Engineer: An isoleucine in a target loop sits at the center of this site, with two helices of a 71-residue minibinder against it. The target is a C-type lectin domain-containing protein from Cyprininae.

Target sequence: MRPDKPVLSCKAGWQPFLSNCYEFSSNKVSWQTARLYCSGQGTLLLILGNDSREWDFIVQRTALSSESYWIGLTDAITGRWRWVDGTPYTMNSRHWEPGEPNNWLGEEDCGELTASGKLNDGHCSKNFRFICKAPASEN

Starting binder: NREFEDLARRIERGTISPEEAGAEFLRLMREAKAAGDKALIRDIRQLYKRYNRKGLLAESVAREFHDIVMQ

Modelled complex:
């Protein structure tokens, strides 16, 4: 029984989870194209916080497609992994495929979430699906 | 660009402080972006990335550099 919970909603085709909405694309584009697409509609290429529930939700959804998805993570700008909003990514090796990311000589790569549910550092010009994120709205 | 080459030389010789280097990276990148000089933008970014591996630049510099490039 949930007497006082506000009704949160997402646009048609977007997947709700907690207080956010997520668009899982069916088309494949480069990382930069994905970033500009999300920002062009007032949303962001997916930024993941420290909430494991969000991580698990995303991975469950990407596993259904067996595809790789771009998320809002790259080392191509400053040489260190940062989210697209400029905040630093705190390295957690449990997020990554074994042996990833390879930071030798500051590789220019972007964060891809693979079908296994782990991050891989893909070359930013590769074409993958992508995930946009926006806050859910009331009603 | 002479100012970019001077920065690179001072970094190589170790004659610039991290604070000064950070300020120069931000200034040069803003100017290169305003001019639309794609080759210079790439060159500054590449030098920045090599320098940033040293871990000497303040987080505020790294965030601002990121924001300028992503504009």
């Amino acid at each position: 029984m949930r007497p006082d919970k506000p009704v949160l909603s997402c646009k048609a085709g977007w997947q709700p989870f907690l207080s956010n909405c997520y668009e899982f694309s069916s088309n494949k584009v480069s990382w930069q194209t994905a970033r500009l697409y999300c920002s062009g509609q007032g949303t962001l290429l997916l930024i993941l916080g420290n909430d494991s529930r969000e991580w698990d939700f995303i991975v469950q959804r990407t596993a259904l497609s067996s595809e790789s998805y771009w998320i809002g993570l790259t080392d191509a700008i400053t040489g260190r992994w940062r989210w697209v909003d400029g905040t630093p990514y705190t390295m957690n090796s449990r997020h990554w495929e074994p042996g990833e990311p390879n930071n030798w000589l500051g590789e220019e790569d972007c964060g891809e979430l693979t079908a296994s549910g782990k991050l891989n550092d893909g070359h930013c010009s590769k074409n993958f699906r992508f995930i946009c994120k926006a806050p859910a709205s009331e009603n | 660009n002479r100012e970019f080459e001077d920065l690179a030389r001072r970094i190589e010789r170790g004659t610039i402080s991290p604070e000064e280097a950070g300020a120069e990276f931000l200034r040069l990148m803003r100017e290169a972006k305003a001019a639309g000089d794609k080759a210079l933008i790439r060159d500054i970014r590449q030098l920045y990335k090599r320098y940033n591996r040293k871990g000497l630049l303040a987080e505020s510099v790294a965030r601002e550099f990121h924001d300028i490039v992503m504009q």

Analyst: Every structure and binding effect we discuss is predicted, not measured. Each binder mutant is compared with the parent sequence, the best design so far.

Engineer: Binder K49 lies along target residues A76 to G79 and pairs with E108, A62 grazes target T78 and R82, and M70 contacts target W31, R35 and I77. Is K49Y with A62Q and M70I stronger, weaker or unchanged?

Analyst: Much weaker, by prediction. No reliable pose emerges, and the three mutations' effects can't be separated.

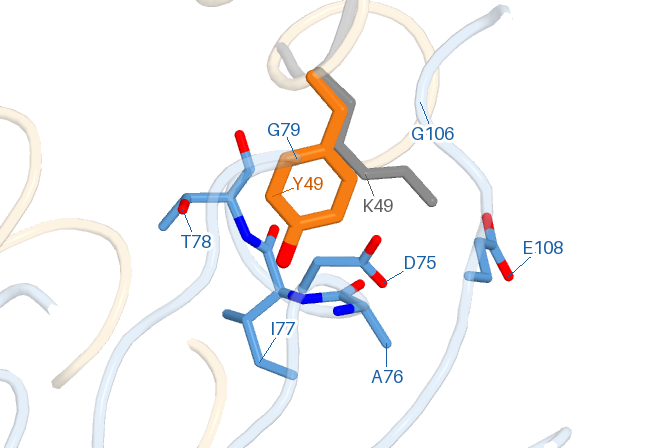
K49Y overlaid on the parent's pose, with the old side chain gray, the new orange, and target residues including I77 and E108 blue. In every panel, a dashed line is a polar contact in that particular model; the description keeps to bonds found in a majority of the models.

Engineer: If the parent acquires only M70V, at that helix 4 contact with target W31, R35 and I77, which way does binding move?

Analyst: Downward, the prediction says, with an uncertain pose. Short, branched valine may lack methionine's flexible reach.

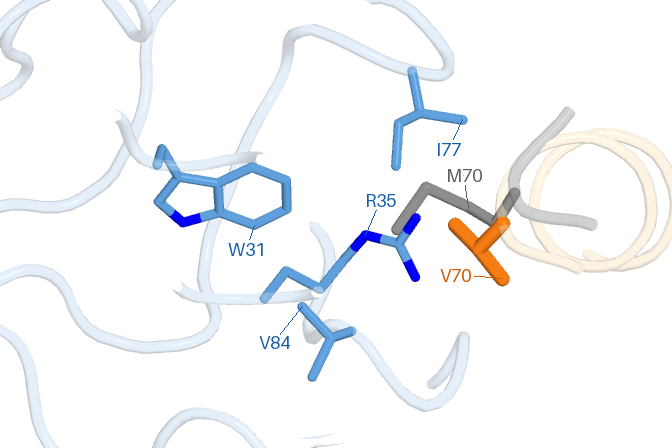
M70V beside target W31, R35 and I77.

Engineer: Binder N52 hydrogen-bonds to target T78 and R80, R63 to target D85's backbone, and A62 sits near target R82. Keep or drop N52Y with A62D and R63H?

Analyst: Drop it; predicted binding suffers. The pose is unresolved, so lost hydrogen bonds are only a possible cause.

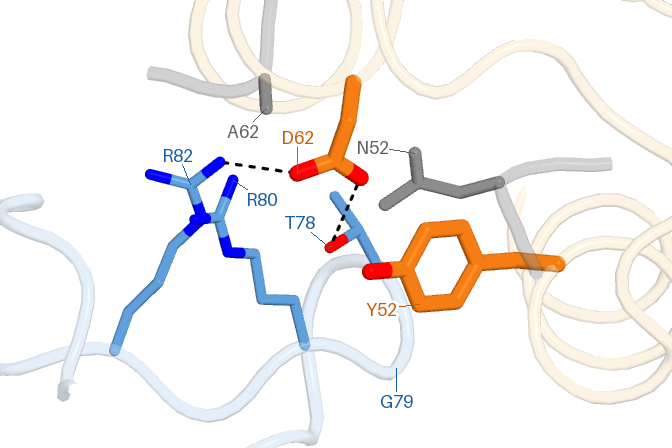
N52Y and A62D beside target T78, R80 and R82.

Engineer: Binder E59 forms a salt bridge with target R82 and touches P88. Does E59I, with R63A removing the bond to target D85, raise, lower or preserve binding?

Analyst: It lowers predicted binding sharply, leaving no dependable pose. One or both polar side chains may help position helix 4.

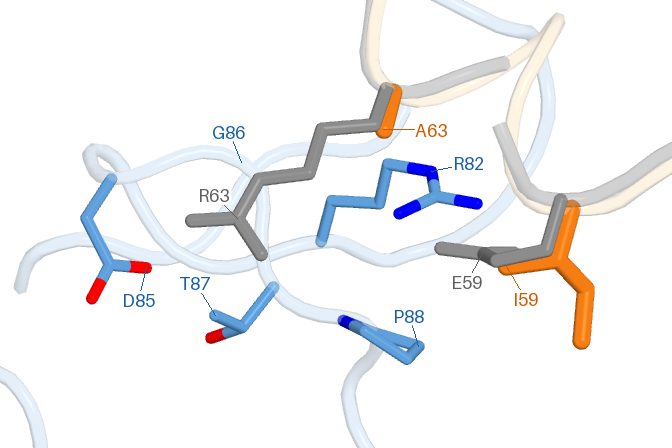
E59I and R63A beside target R82, D85 and P88.

Engineer: Binder Y48 rests on target T78, G55 brushes target R80, and K38 has no steady partner. Where do K38E, Y48F and G55E together fall: stronger, weaker or unchanged?

Analyst: Stronger, as modelled, and this becomes the parent sequence. F48 keeps target T78, while neither glutamate makes a lasting contact. Binder R53 gains a salt bridge to target D75 and a hydrogen bond to G79's backbone. That may explain the gain, though no single mutation can be credited.

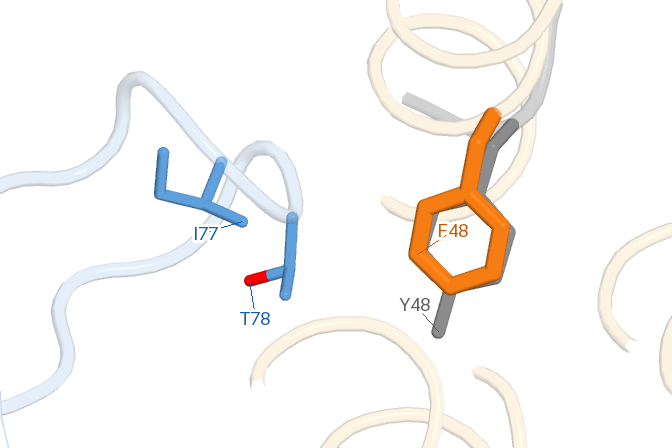
Y48F beside target I77 and T78.

Engineer: Binder E59 still pairs with target R82, and binder R63 now lies near that same positive charge. Where would E59L with R63M send binding?

Analyst: Far downward in the prediction, with no trustworthy pose. Losing the salt bridge plausibly outweighs any relief from repulsion.

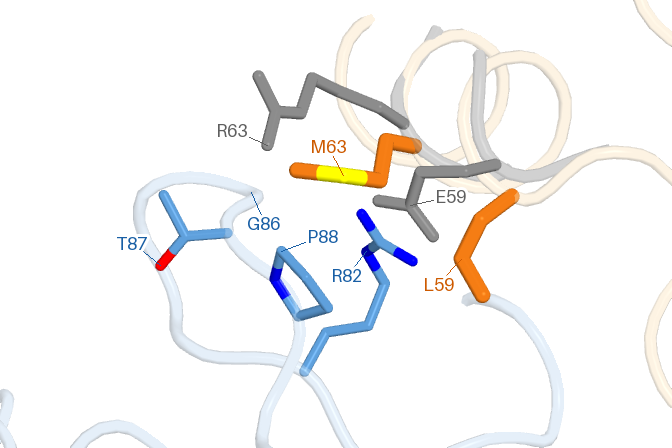
E59L and R63M overlaid on the parent's pose, near target R82 and P88.

Engineer: Binder R45 touches target I77 and pairs with E108, while L56, in the binder's loop, meets target R80. Would you keep R45I with L56P?

Analyst: Keep it; computed binding improves, making this the parent sequence. I45 retains target I77 without the salt bridge, and P56 retains target R80. Nonpolar packing, a stiffer loop or both could be responsible.

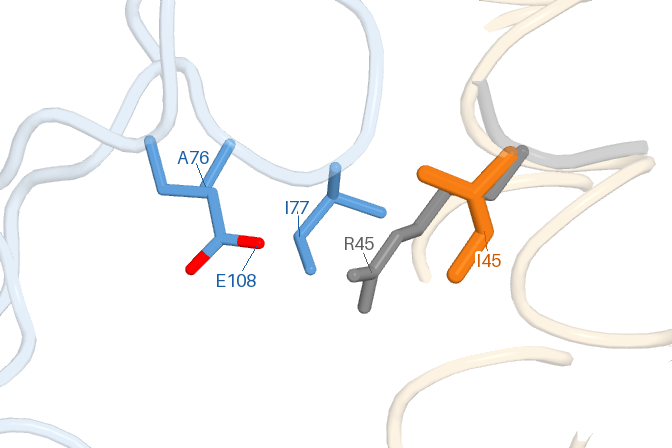
R45I beside target A76, I77 and E108.

Engineer: Binder K49 still runs along target A76 to G79. Does K49Y alone raise, lower or preserve binding?

Analyst: It greatly lowers predicted binding. Tyrosine keeps target A76 and G79 but loses I77 and T78, although binder M70's backbone gains a hydrogen bond to target R35. The rigid ring probably fits poorly against this loop.

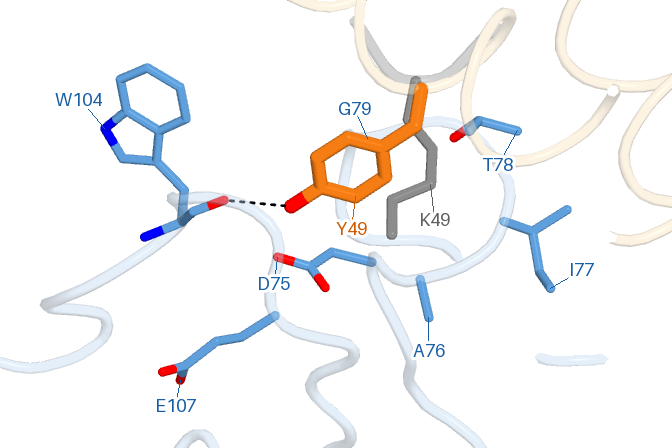
K49Y beside target A76, I77, T78 and G79.

Engineer: Binder H66 contacts target I77, R82, V84 and G86 and hydrogen-bonds to W83's backbone; binder A62 hardly reaches the target. Is A62V with H66I stronger, weaker or unchanged?

Analyst: Far weaker, as computed. V62 presses against target T78 and R82, and I66 gains T78 but loses I77, V84 and the hydrogen bond. Binder E59 also leaves target P88, and M70 leaves target W31. Isoleucine may be a poor substitute for a flat ring, though valine could contribute.

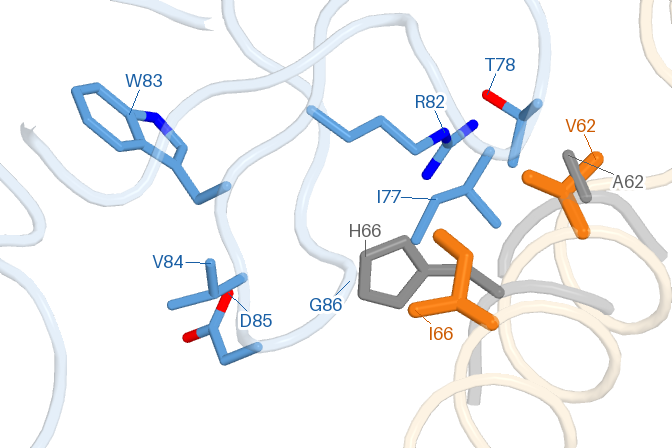
H66I and A62V beside target I77, T78, R82 and V84.

Engineer: Suppose H66I replaces that same ring alongside E55G, at a binder loop position without steady contacts. Which way does binding go?

Analyst: Steeply downward, by prediction, and the pose is unsettled. H66I is common to both mutants, making it the suspect, but it is never isolated.

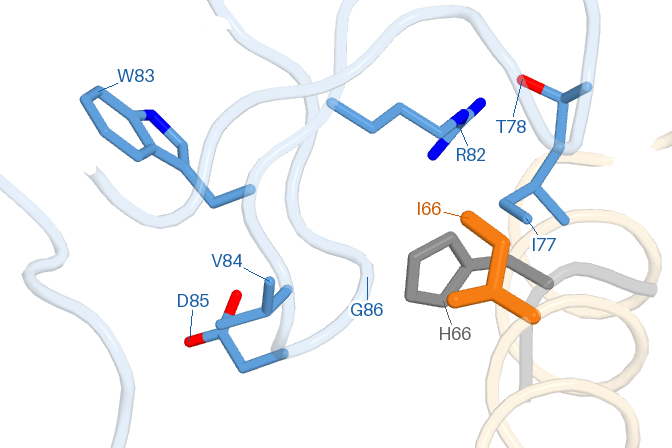
H66I beside target I77, R82, W83 and V84.

Engineer: Binder A62 only skims target T78 and R82. Keep or drop A62W?

Analyst: Drop it; modelled binding suffers badly. Tryptophan reaches target T78, R80 and R82, but binder N52 loses both hydrogen bonds and K49 loses target I77. The added bulk seems to push neighboring contacts apart.

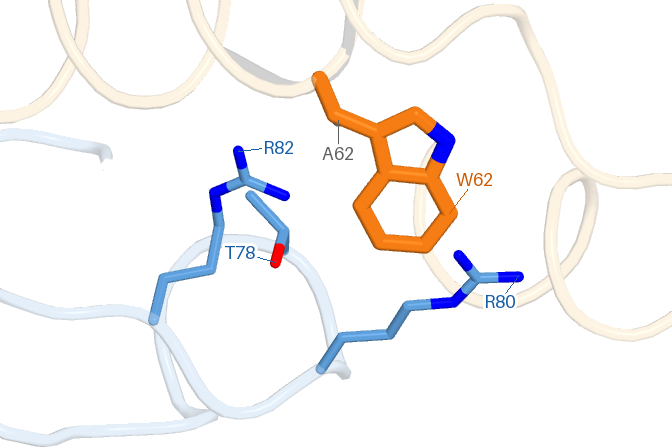
A62W beside target T78, R80 and R82.

Engineer: Back to binder H66, lying against target I77, R82, V84 and G86 and bonded to W83. Does H66F raise, lower or preserve binding?

Analyst: It raises predicted binding and joins the parent sequence. Phenylalanine keeps that packing and adds target T78, though the hydrogen bond goes, as does binder E59's contact with target P88. A flat, nonpolar ring apparently matters more here than the bond.

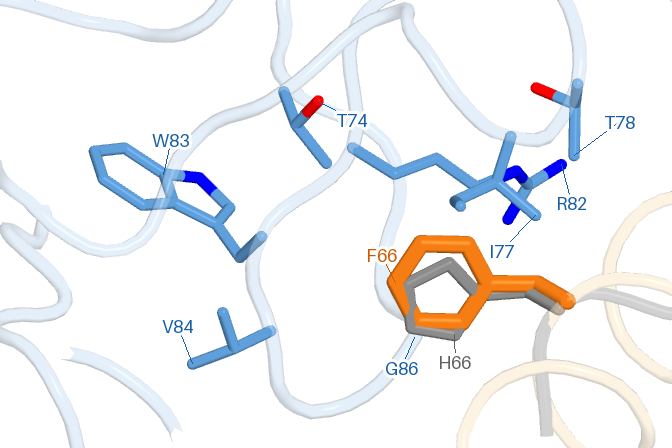
H66F beside target I77, T78, R82, V84 and G86.

Engineer: With binder K49 along target A76 to G79, and M70 on target W31, R35 and I77, is K49Y plus M70Y stronger, weaker or unchanged?

Analyst: Much weaker, as modelled, with no credible pose. K49Y alone is already costly, so this says little about M70Y.

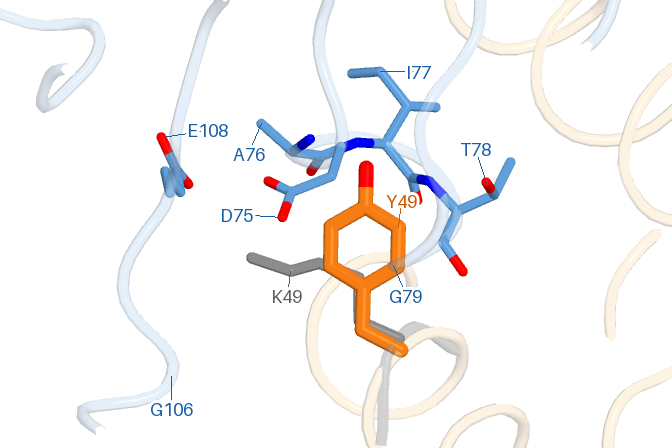
K49Y overlaid on the parent's pose, near target A76 to G79.

Engineer: Binder R50 has no steady contact, P56 meets target R80, and F65 meets target I77. Where would R50E, P56L and F65Y move binding?

Analyst: Probably nowhere; the prediction stays about flat, and the parent stands. Y65 keeps target I77 and L56 leaves R80. Binder I45 and K49 lose target I77, and R53 loses its bridge to target D75. The contacts don't explain why this costs so little.

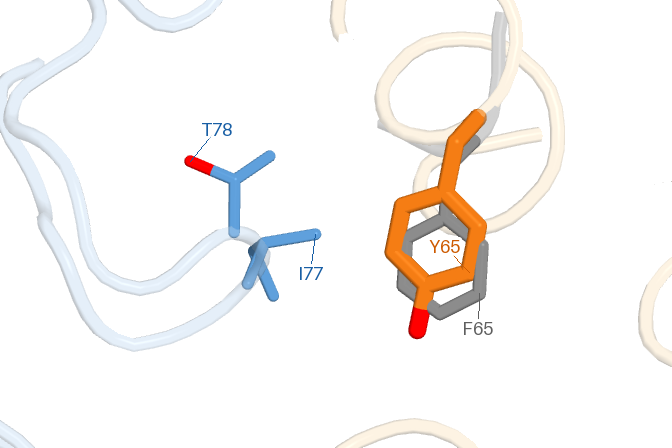
F65Y beside target I77 and T78.

Engineer: Binder F66 nestles among target I77, T78, R82, V84 and G86. Would you keep F66K?

Analyst: Drop it; expected binding falls heavily, without a reliable pose. Lysine removes the ring and likely puts positive charge near target R82 and nonpolar side chains.

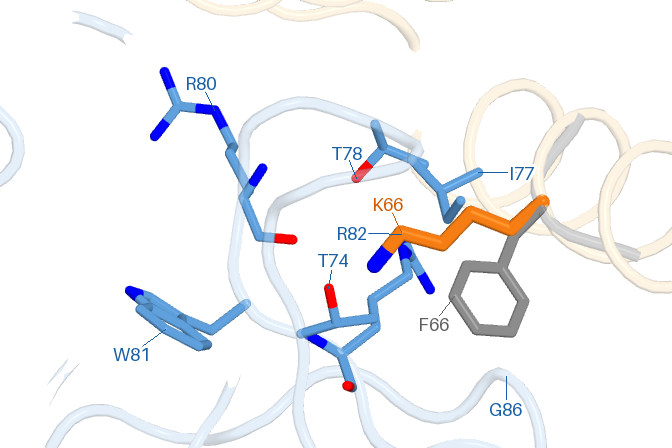
F66K overlaid on the parent's pose, near target I77, T78 and R82.

Engineer: Binder F48 touches target T78, K49 follows target A76 to G79, and A62 grazes target T78 and R82. Do F48Y, K49G and A62Q raise, lower or preserve binding?

Analyst: They roughly preserve predicted binding, and the parent stays. Y48 keeps target T78, G49 makes only faint contact, and Q62 hydrogen-bonds to target R82. Lysine may be dispensable, or the new bond may offset its loss.

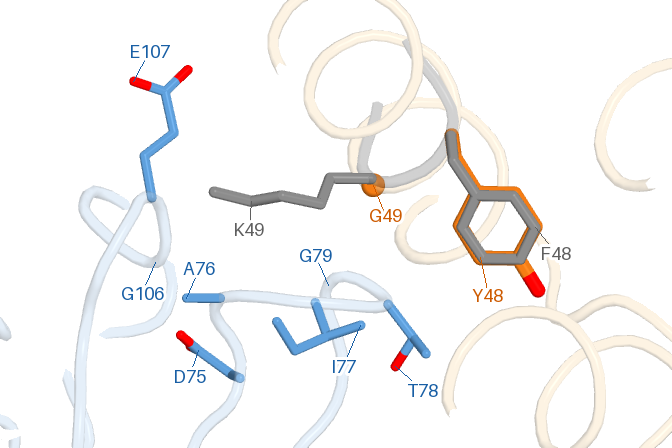
K49G and F48Y beside target I77, T78 and G79.

Engineer: Which design comes out best?

Analyst: The one carrying K38E, R45I, Y48F, G55E, L56P and H66F. It is predicted to bind far better than the start, with a confidently modelled interface.

Final binder: NREFEDLARRIERGTISPEEAGAEFLRLMREAKAAGDEALIRDIIQLFKRYNRKEPLAESVAREFFDIVMQ

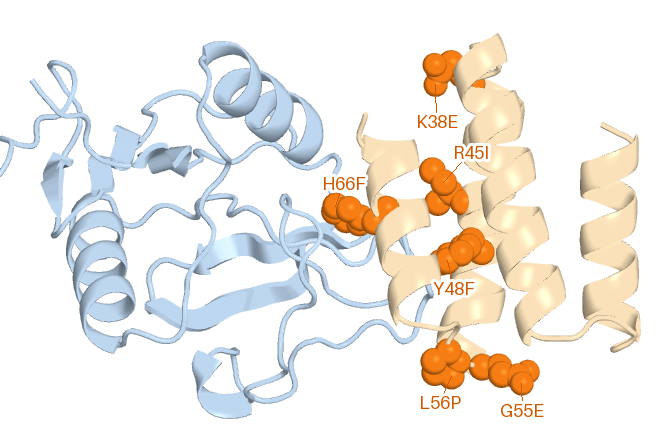
The final complex, with the target pale blue, the binder pale orange, and side chains that differ from the start as orange spheres.

Engineer: What does this target want from a binder?

Analyst: The predictions favor nonpolar packing around target I77 and T78, supplied by binder I45, F48, F65, F66, V69 and M70. The clearest single preferences are phenylalanine over histidine or lysine at 66, and methionine over valine at 70.

Polar contacts surround that patch: binder N52 with target T78 and R80, R53 with target D75 and G79, E59 with target R82, and R63 with target D85. None of these positions is mutated alone, so their individual worth is uncertain.

The predictions disfavor tyrosine at binder position 49, tryptophan at 62, and nonpolar replacements at 59 and 63 together. Both mutants with isoleucine at 66 also fare poorly. Lysine at 49 and alanine at 62 suit the modelled site, with glycine and glutamine, respectively, tolerated in combination.